Client: My target is an SCP2 sterol-binding domain-containing protein from a Deltaproteobacteria bacterium: MSTKEEFTDRIFKLIQPSLRVLPRWLEAIGAGVIISTVVEENPELKEELKELGGRVFLFEARDIEKRFYLIIEEEGQIKVLPHWPSPPDVTMRGDIKTLFDLFTGREDADTVFFSRKLEISGDTASAVHLKNILASIY

My starting design is a 64-residue minibinder: ESDLEAFEEAFAENVGGDEDLLEKYEELAEEYDELEEEGYDPEDYLEAYDKGEDFFLEVLRKAQ

This is the structural model for those sequences.
């Protein structure tokens, strides 16, 4: 079996609903695309995110046991990666649905932060700043 | 969640029959494997993200 056939077999496996398996880098990129879409649809959000430019947030989705590094760039753009070579500024731990709902505005940021759905460590001032930005937009 | 499911379906339908997309996927997978194992600079990670984003969007666009 050729290397190309092995790759094709892996892709074929991904189309089975009960075996929805993606490489971690692709999952992180997908999260980044979702967040970037929200940011670009909300210019006020992008402008306010500049205040956190240069910050790196580590989001740990404890229910799926995965980690996502969220990098906020100087112009308010967000990139998401499965790994990062330096310690994050802030770590936030919660279920993947909680994290998704937070960034897409499906749940109120104050409710998420104060309902004990998140565990926050590190630069908590930056975490509160992000919460205030999200709350002000939605 | 829902975007990932849409991507998975588009990935299966478009990449399996598209040699250019298959080649891009294989190159990205190898690049990310190396980043995980070797611990490169932030700039290398951000460049890999940009390539991954372009690939992801290309797959989704072809599904439309």

How does it sit?

Consultant: All structures and outcomes here are computed, not measured. On the binder's second helix, Leu28 and Tyr32 meet target Trp25, and Glu36 meets target His83. On its third, Pro42, Tyr45 and Leu46 cover the target's His83 to Pro85 loop. Tyr49 lies between a target helix and strand, Asp50 pairs with target Lys79, and Phe56 and Leu57 rest along that helix.

Client: Binder Tyr49 contacts target Ile29, Gly32, Lys79, Val80 and Leu81. Might the Tyr49 to Lys mutant be expected to bind more poorly?

Consultant: Yes, far poorer binding is expected. No reliable pose emerges, probably because a flexible, charged chain replaces a ring among hydrophobic neighbours.

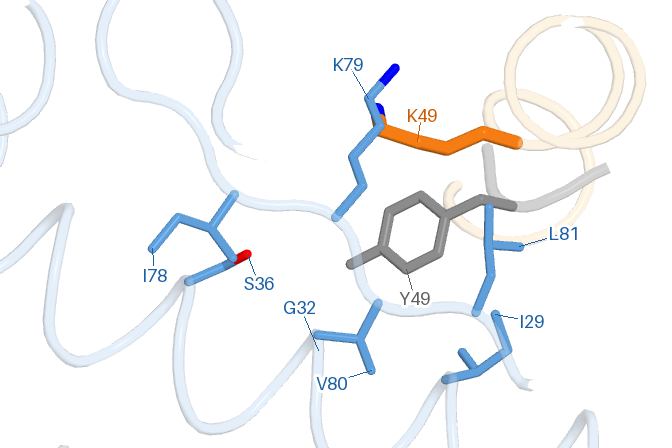
Tyr49 to Lys, old side chain gray and new orange, with target residues including Ile29, Lys79 and Leu81 in blue. In every panel, a dashed line is a polar contact in that particular model; only those that persist from model to model count as bonds in the text.

Client: Binder Asp3 and Glu26 have no steady target contacts. Would Asp3 to Thr with Glu26 to Arg hurt the grip?

Consultant: No, predicted binding holds about steady. Thr3 reaches target Leu14 to no evident advantage, and Arg26 finds no partner. Neither is kept.

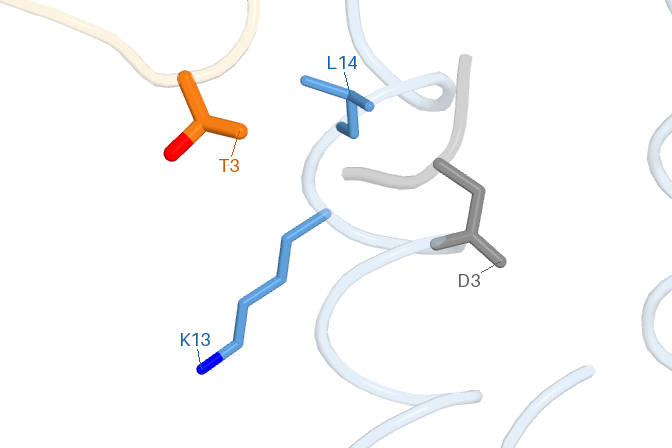
Asp3 to Thr, with target Lys13 and Leu14.

Client: Binder Asp50 forms a salt bridge with target Lys79. Any binding benefit from Asp50 to Trp?

Consultant: None, it's a predicted liability. The pose becomes uncertain, plausibly because a bulky neutral ring cannot replace the charge pairing.

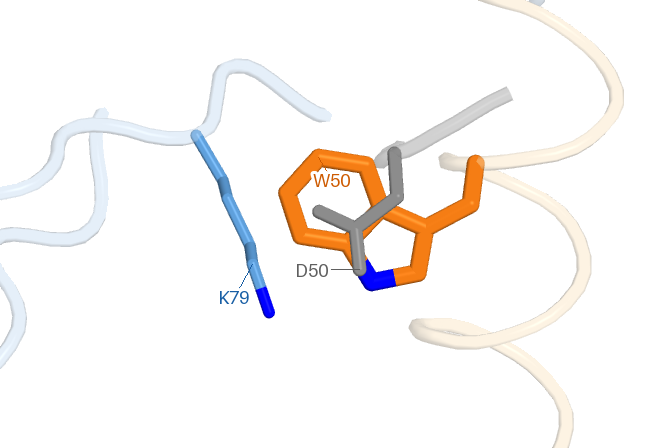
Asp50 to Trp, with target Lys79.

Client: Binder Leu28 and Tyr32 lean on target Trp25, while Glu53 grazes target Ile29, Val33 and Ser36. Which way, if any, would Leu28 to Tyr, Tyr32 to Phe and Glu53 to Asp move binding?

Consultant: Sharply downward in the prediction, with no dependable pose. Tyr28 might crowd target Trp25, but no single mutation can be blamed.

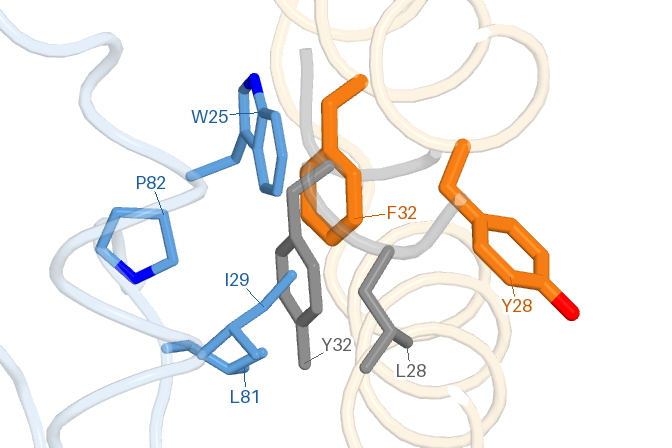
Tyr32 to Phe and Leu28 to Tyr, with target Trp25, Ile29 and Leu81.

Client: Binder Ala29 just brushes target Trp25. How's binding affected by Ala29 to Glu?

Consultant: Positively, as modelled, so this becomes the incumbent, our best so far. Glu29 only skims target Pro23 and Trp25, but the binder shifts. Tyr25 meets target Pro23, Tyr32 and Tyr45 reach target Leu81, and Leu57 leaves target Val33. That reseating may explain the gain.

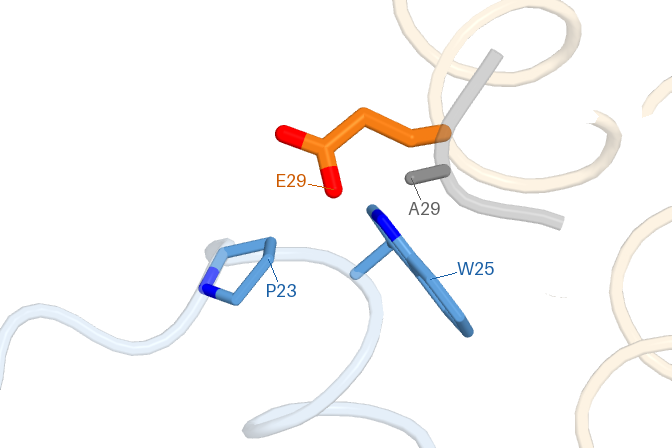
Ala29 to Glu, with target Pro23 and Trp25.

Client: Binder Asp3 now grazes target Ile34. Is binding impaired by Asp3 to Tyr?

Consultant: Yes, predicted binding is impaired. Tyr3 settles against target Ile34 and Glu36 pairs with target Arg24, but the shifted pose separates Tyr32 from target Leu81 and Phe55 from target Trp25. Those aromatic contacts may be worth more.

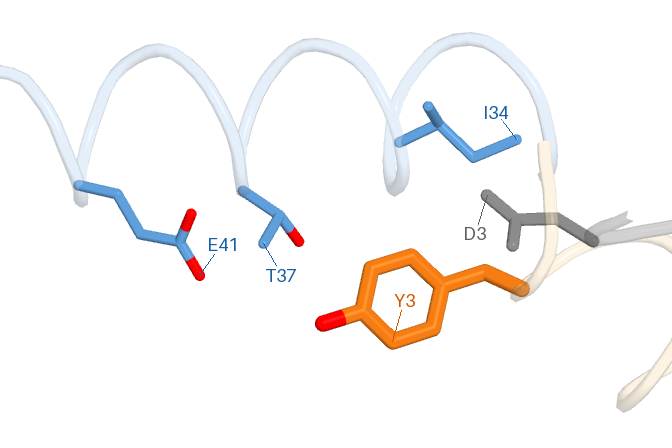
Asp3 to Tyr, with target Ile34, Thr37 and Glu41.

Client: Binder Leu4 and Glu8 skim target Leu22, and Leu46 rests on target Trp84. Might Leu4 to Ala, Glu8 to Ala and Leu46 to Asn give poorer binding?

Consultant: Yes, much poorer binding is expected. Asn46 hydrogen-bonds to target Lys79, but the binder moves, losing Asp50's salt bridge and some packing against target Leu81 and Pro85. A polar residue may suit target Trp84 badly, though the alanines could contribute.

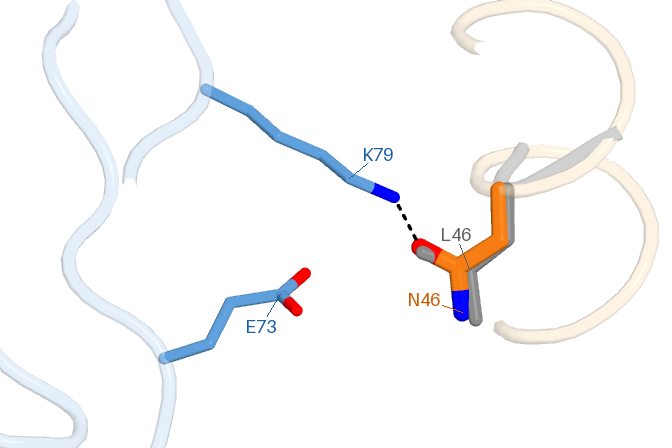
Leu46 to Asn, with target Glu73 and Lys79.

Client: Binder Leu46 touches target Trp84, and Phe55 touches target Trp25. Would Leu46 to Trp with Phe55 to Trp hurt the grip?

Consultant: Yes, it is predicted to weaken greatly. No convincing pose remains, perhaps because one or both larger rings cannot fit.

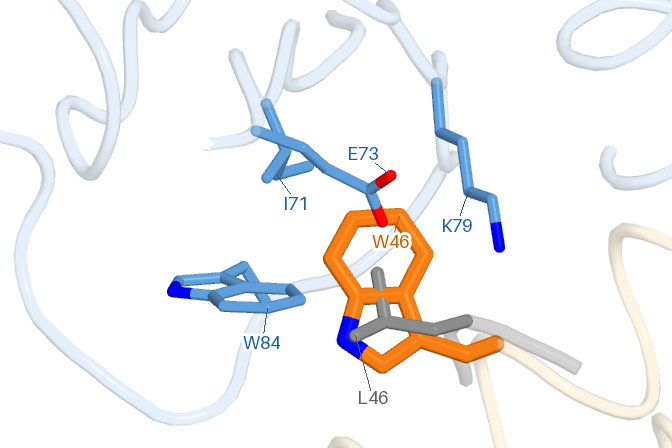
Leu46 to Trp, with target Ile71, Lys79 and Trp84.

Client: Binder Phe7 lies against target Leu26. Any benefit from Phe7 to Ile?

Consultant: No predicted benefit or harm, so the incumbent stays. Ile7 has no steady contact. Tyr25 and Leu28 slide from target Trp25 to target Leu22, and Glu26 pairs with target Arg20, apparently an even trade.

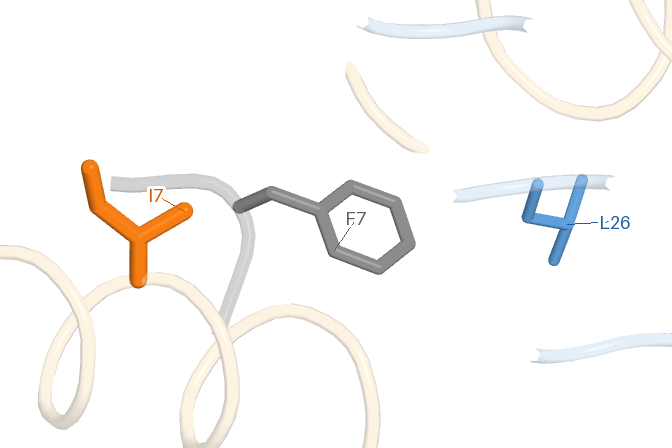
Phe7 to Ile, with target Leu26.

Client: Binder Tyr49 sits against target Ile29, Lys79, Val80 and Leu81. In what direction, if any, would Tyr49 to Phe move binding?

Consultant: Far downward, as computed, leaving no trustworthy pose. Only the hydroxyl is removed, suggesting that it matters, although the incumbent's contacts don't show why.

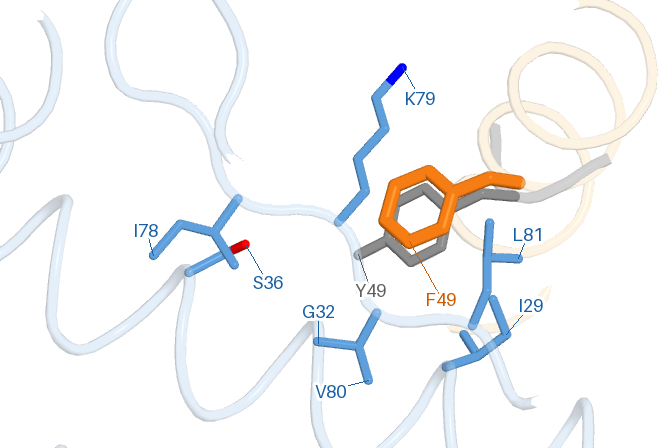
Tyr49 to Phe, with target Ile29, Gly32, Val80 and Leu81.

Client: Binder Asp3 brushes target Ile34, Glu29 skims target Pro23 and Trp25, and Tyr32 contacts target Trp25 and Leu81. How's binding affected by Asp3 to Pro, Glu29 to Arg and Tyr32 to Phe?

Consultant: Positively, by prediction, and all three enter the incumbent. Pro3 meets target Phe7, Arg29 grazes target Trp25, and Phe32 adds target Ile29, though Phe55 leaves target Trp25. Phenylalanine may suit that hydrophobic patch, but its share isn't isolated.

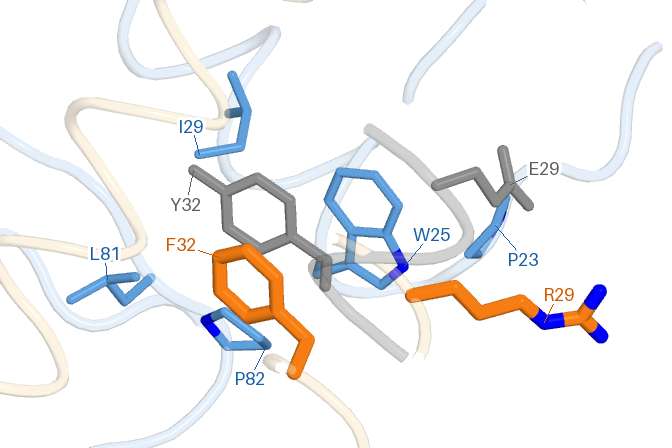
Tyr32 to Phe and Glu29 to Arg, with target Trp25, Ile29 and Leu81.

Client: Binder Ser2 lightly touches target Arg10, and Phe11 covers target Leu22 and Leu26. Is binding impaired by Ser2 to Asp with Phe11 to Leu?

Consultant: Yes, impairment is predicted. Asp2 has no partner, Leu11 moves to target Leu19, and Tyr45 loses target His83 as the pose shifts. The smaller side chain may span the target's leucines less well.

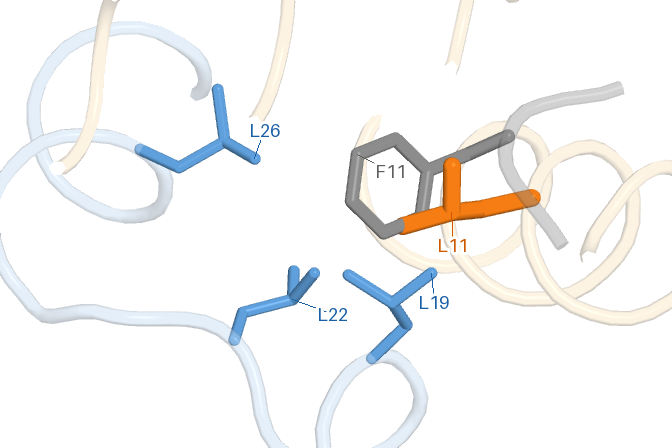
Phe11 to Leu, with target Leu19, Leu22 and Leu26.

Client: Binder Gly52 only just reaches target Ile29. Might the Gly52 to Ala mutant bind more poorly?

Consultant: Yes, far poorer binding is expected. Ala52 presses on target Ile29 and the binder shifts, gaining some contacts but losing others, including Tyr25's with target Pro23. Even a methyl group may obstruct the helices' close approach.

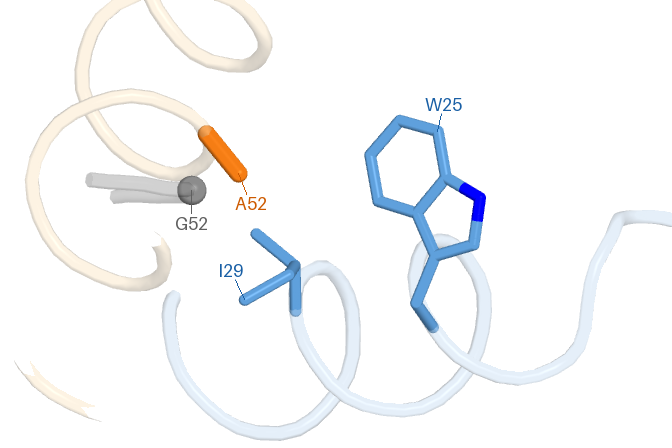
Gly52 to Ala, with target Trp25 and Ile29.

Client: Binder Glu1 has no steady contact, Leu46 meets target Trp84, and Phe56 meets target Ile29, Gly30 and Val33. Would Glu1 to Asp, Leu46 to Phe and Phe56 to Tyr hurt the grip?

Consultant: Yes, modelled binding weakens. Phe46 adds target Lys79, but Tyr56 lacks the contact with target Ile29, and Phe32 loses target Leu81. The added bulk may unseat the binder, though the mutations can't be separated.

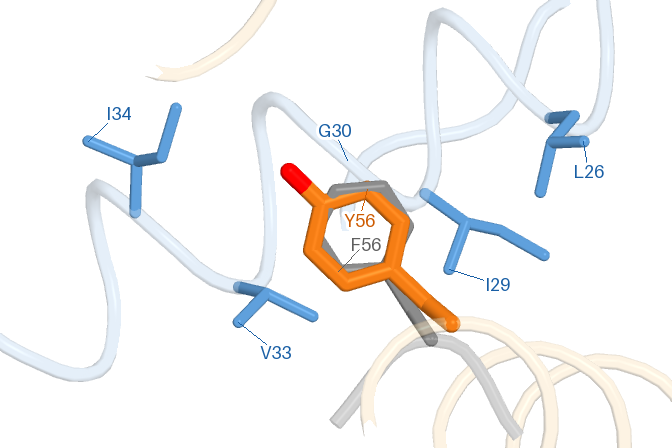
Phe56 to Tyr, with target Ile29, Gly30 and Val33.

Client: Binder Glu5 forms a salt bridge with target Arg10, and Tyr45 touches target Leu81, His83, Trp84 and Pro85. Any benefit from Glu5 to Gln with Tyr45 to His?

Consultant: Yes, a predicted benefit, and both join the incumbent. Gln5 gives up the bridge, while His45 retains the three target loop residues. Phe32 gains target Pro82 and Tyr49 regains target Gly32. Either mutation might let the binder settle more snugly.

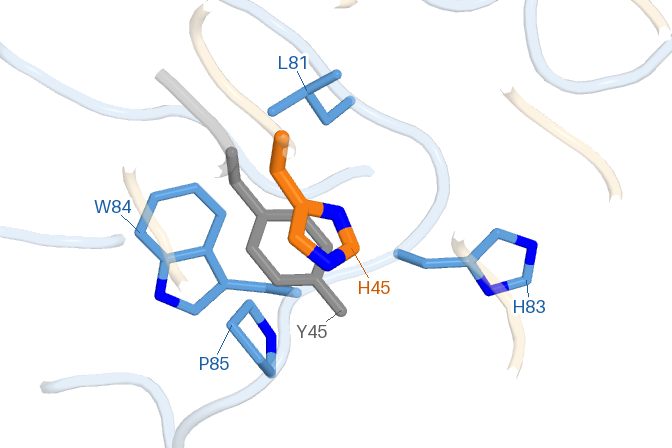
Tyr45 to His, with target Leu81, His83, Trp84 and Pro85.

Client: Binder Ala12 grazes target Phe12 and Leu19, Asn14 has no steady partner, and Glu53 skims target Ile29, Val33 and Ser36. Which way, if any, would Ala12 to Met, Asn14 to Thr and Glu53 to Ala move binding?

Consultant: Upward, as computed, making this the incumbent. Met12 lies against target Leu22, Thr14 stays free, and Ala53 brushes target Ile29 and Val33. Better hydrophobic coverage may outweigh a few lost contacts and Glu8 nearing the like-charged target Glu27.

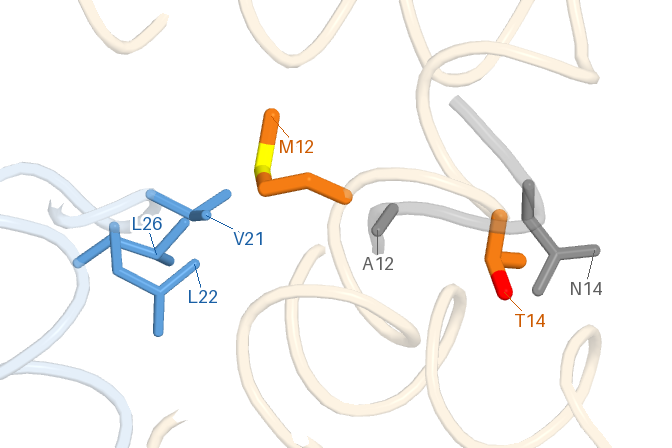
Ala12 to Met and Asn14 to Thr, with target Val21, Leu22 and Leu26.

Client: Binder Glu1 still lacks a partner, and Arg29 now rests on target Trp25. How's binding affected by Glu1 to Gln with Arg29 to Glu?

Consultant: Positively, in the prediction, so both are kept. Gln1 stays free and Glu29 holds target Trp25. The gain may be indirect, since Glu36 now hydrogen-bonds to target His83 and Phe55 returns to target Trp25.

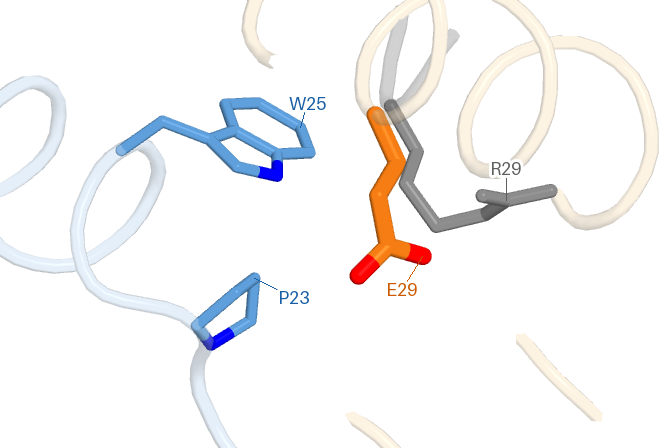
Arg29 to Glu, with target Pro23 and Trp25.

Client: Binder Glu8 touches target Leu22 near target Glu27, Glu38 has no steady contact, and Pro42 meets target Trp84 and Pro85. Is binding impaired by Glu8 to Ala, Glu38 to Leu and Pro42 to Gly?

Consultant: No, predicted binding is about the same, and the incumbent stays. Ala8 contacts target Val21 and Leu22 without the charge repulsion, Leu38 stays free, and Leu46 adds target Ile71 and Lys79. Gly42 hardly reaches the target loop, perhaps cancelling those gains.

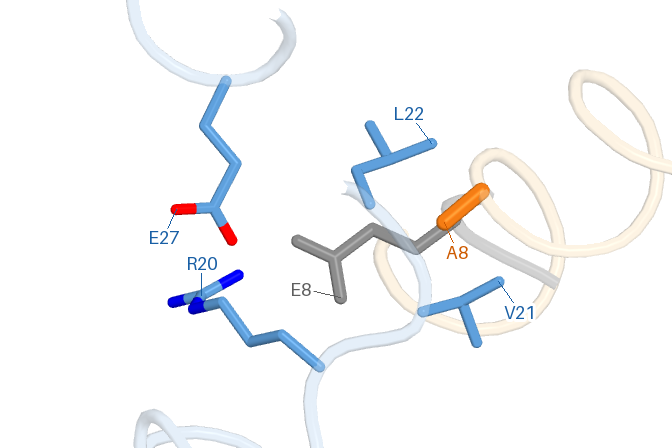
Glu8 to Ala, with target Val21, Leu22 and Glu27.

Client: Which design comes out best?

Consultant: The one carrying Gln1, Pro3, Gln5, Met12, Thr14, Glu29, Phe32, His45 and Ala53. Its interface is confidently modelled, and it is predicted to bind far better than the start: QSPLQAFEEAFMETVGGDEDLLEKYEELEEEFDELEEEGYDPEDHLEAYDKGADFFLEVLRKAQ

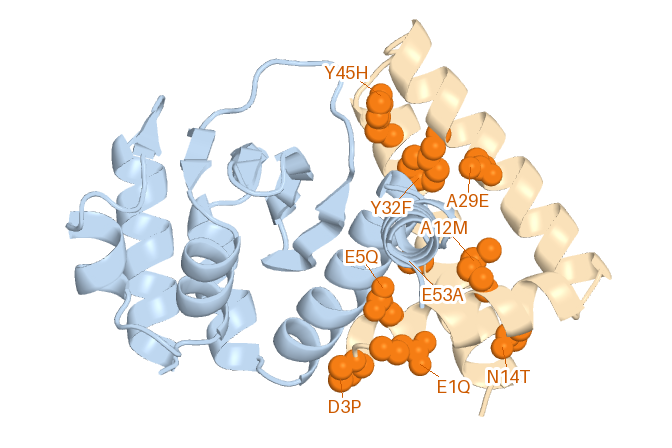
The final complex, target pale blue and binder pale orange, with side chains that differ from the start as orange spheres.

Client: So what does this target want?

Consultant: The predictions most clearly favor keeping three residues on the binder's third helix. Tyr49 fits between the target's helix and strand, and in the final design hydrogen-bonds to the backbone of target Gly32. Asp50 offers a negative charge to target Lys79, and Gly52 leaves room for target Ile29.

They also favor hydrophobic cover for target Trp25 from Leu28, Phe32 and Phe55, with glutamate preferred to alanine at binder position 29. Phe11 and Met12 cover target Leu26 and Leu22, Phe56 lies over target Gly30 and Val33, and Glu36, Pro42, His45 and Leu46 hold the target loop. Most of those preferences rest on contacts or combined mutations, so they are less certain.

The predictions argue against lysine or phenylalanine at binder position 49, trading Asp50's charge for bulk, and enlarging Gly52. More tentatively, they disfavor a polar or aromatic replacement for Leu46. An added contact is a poor bargain when it displaces the packing around target Trp25 and Leu81.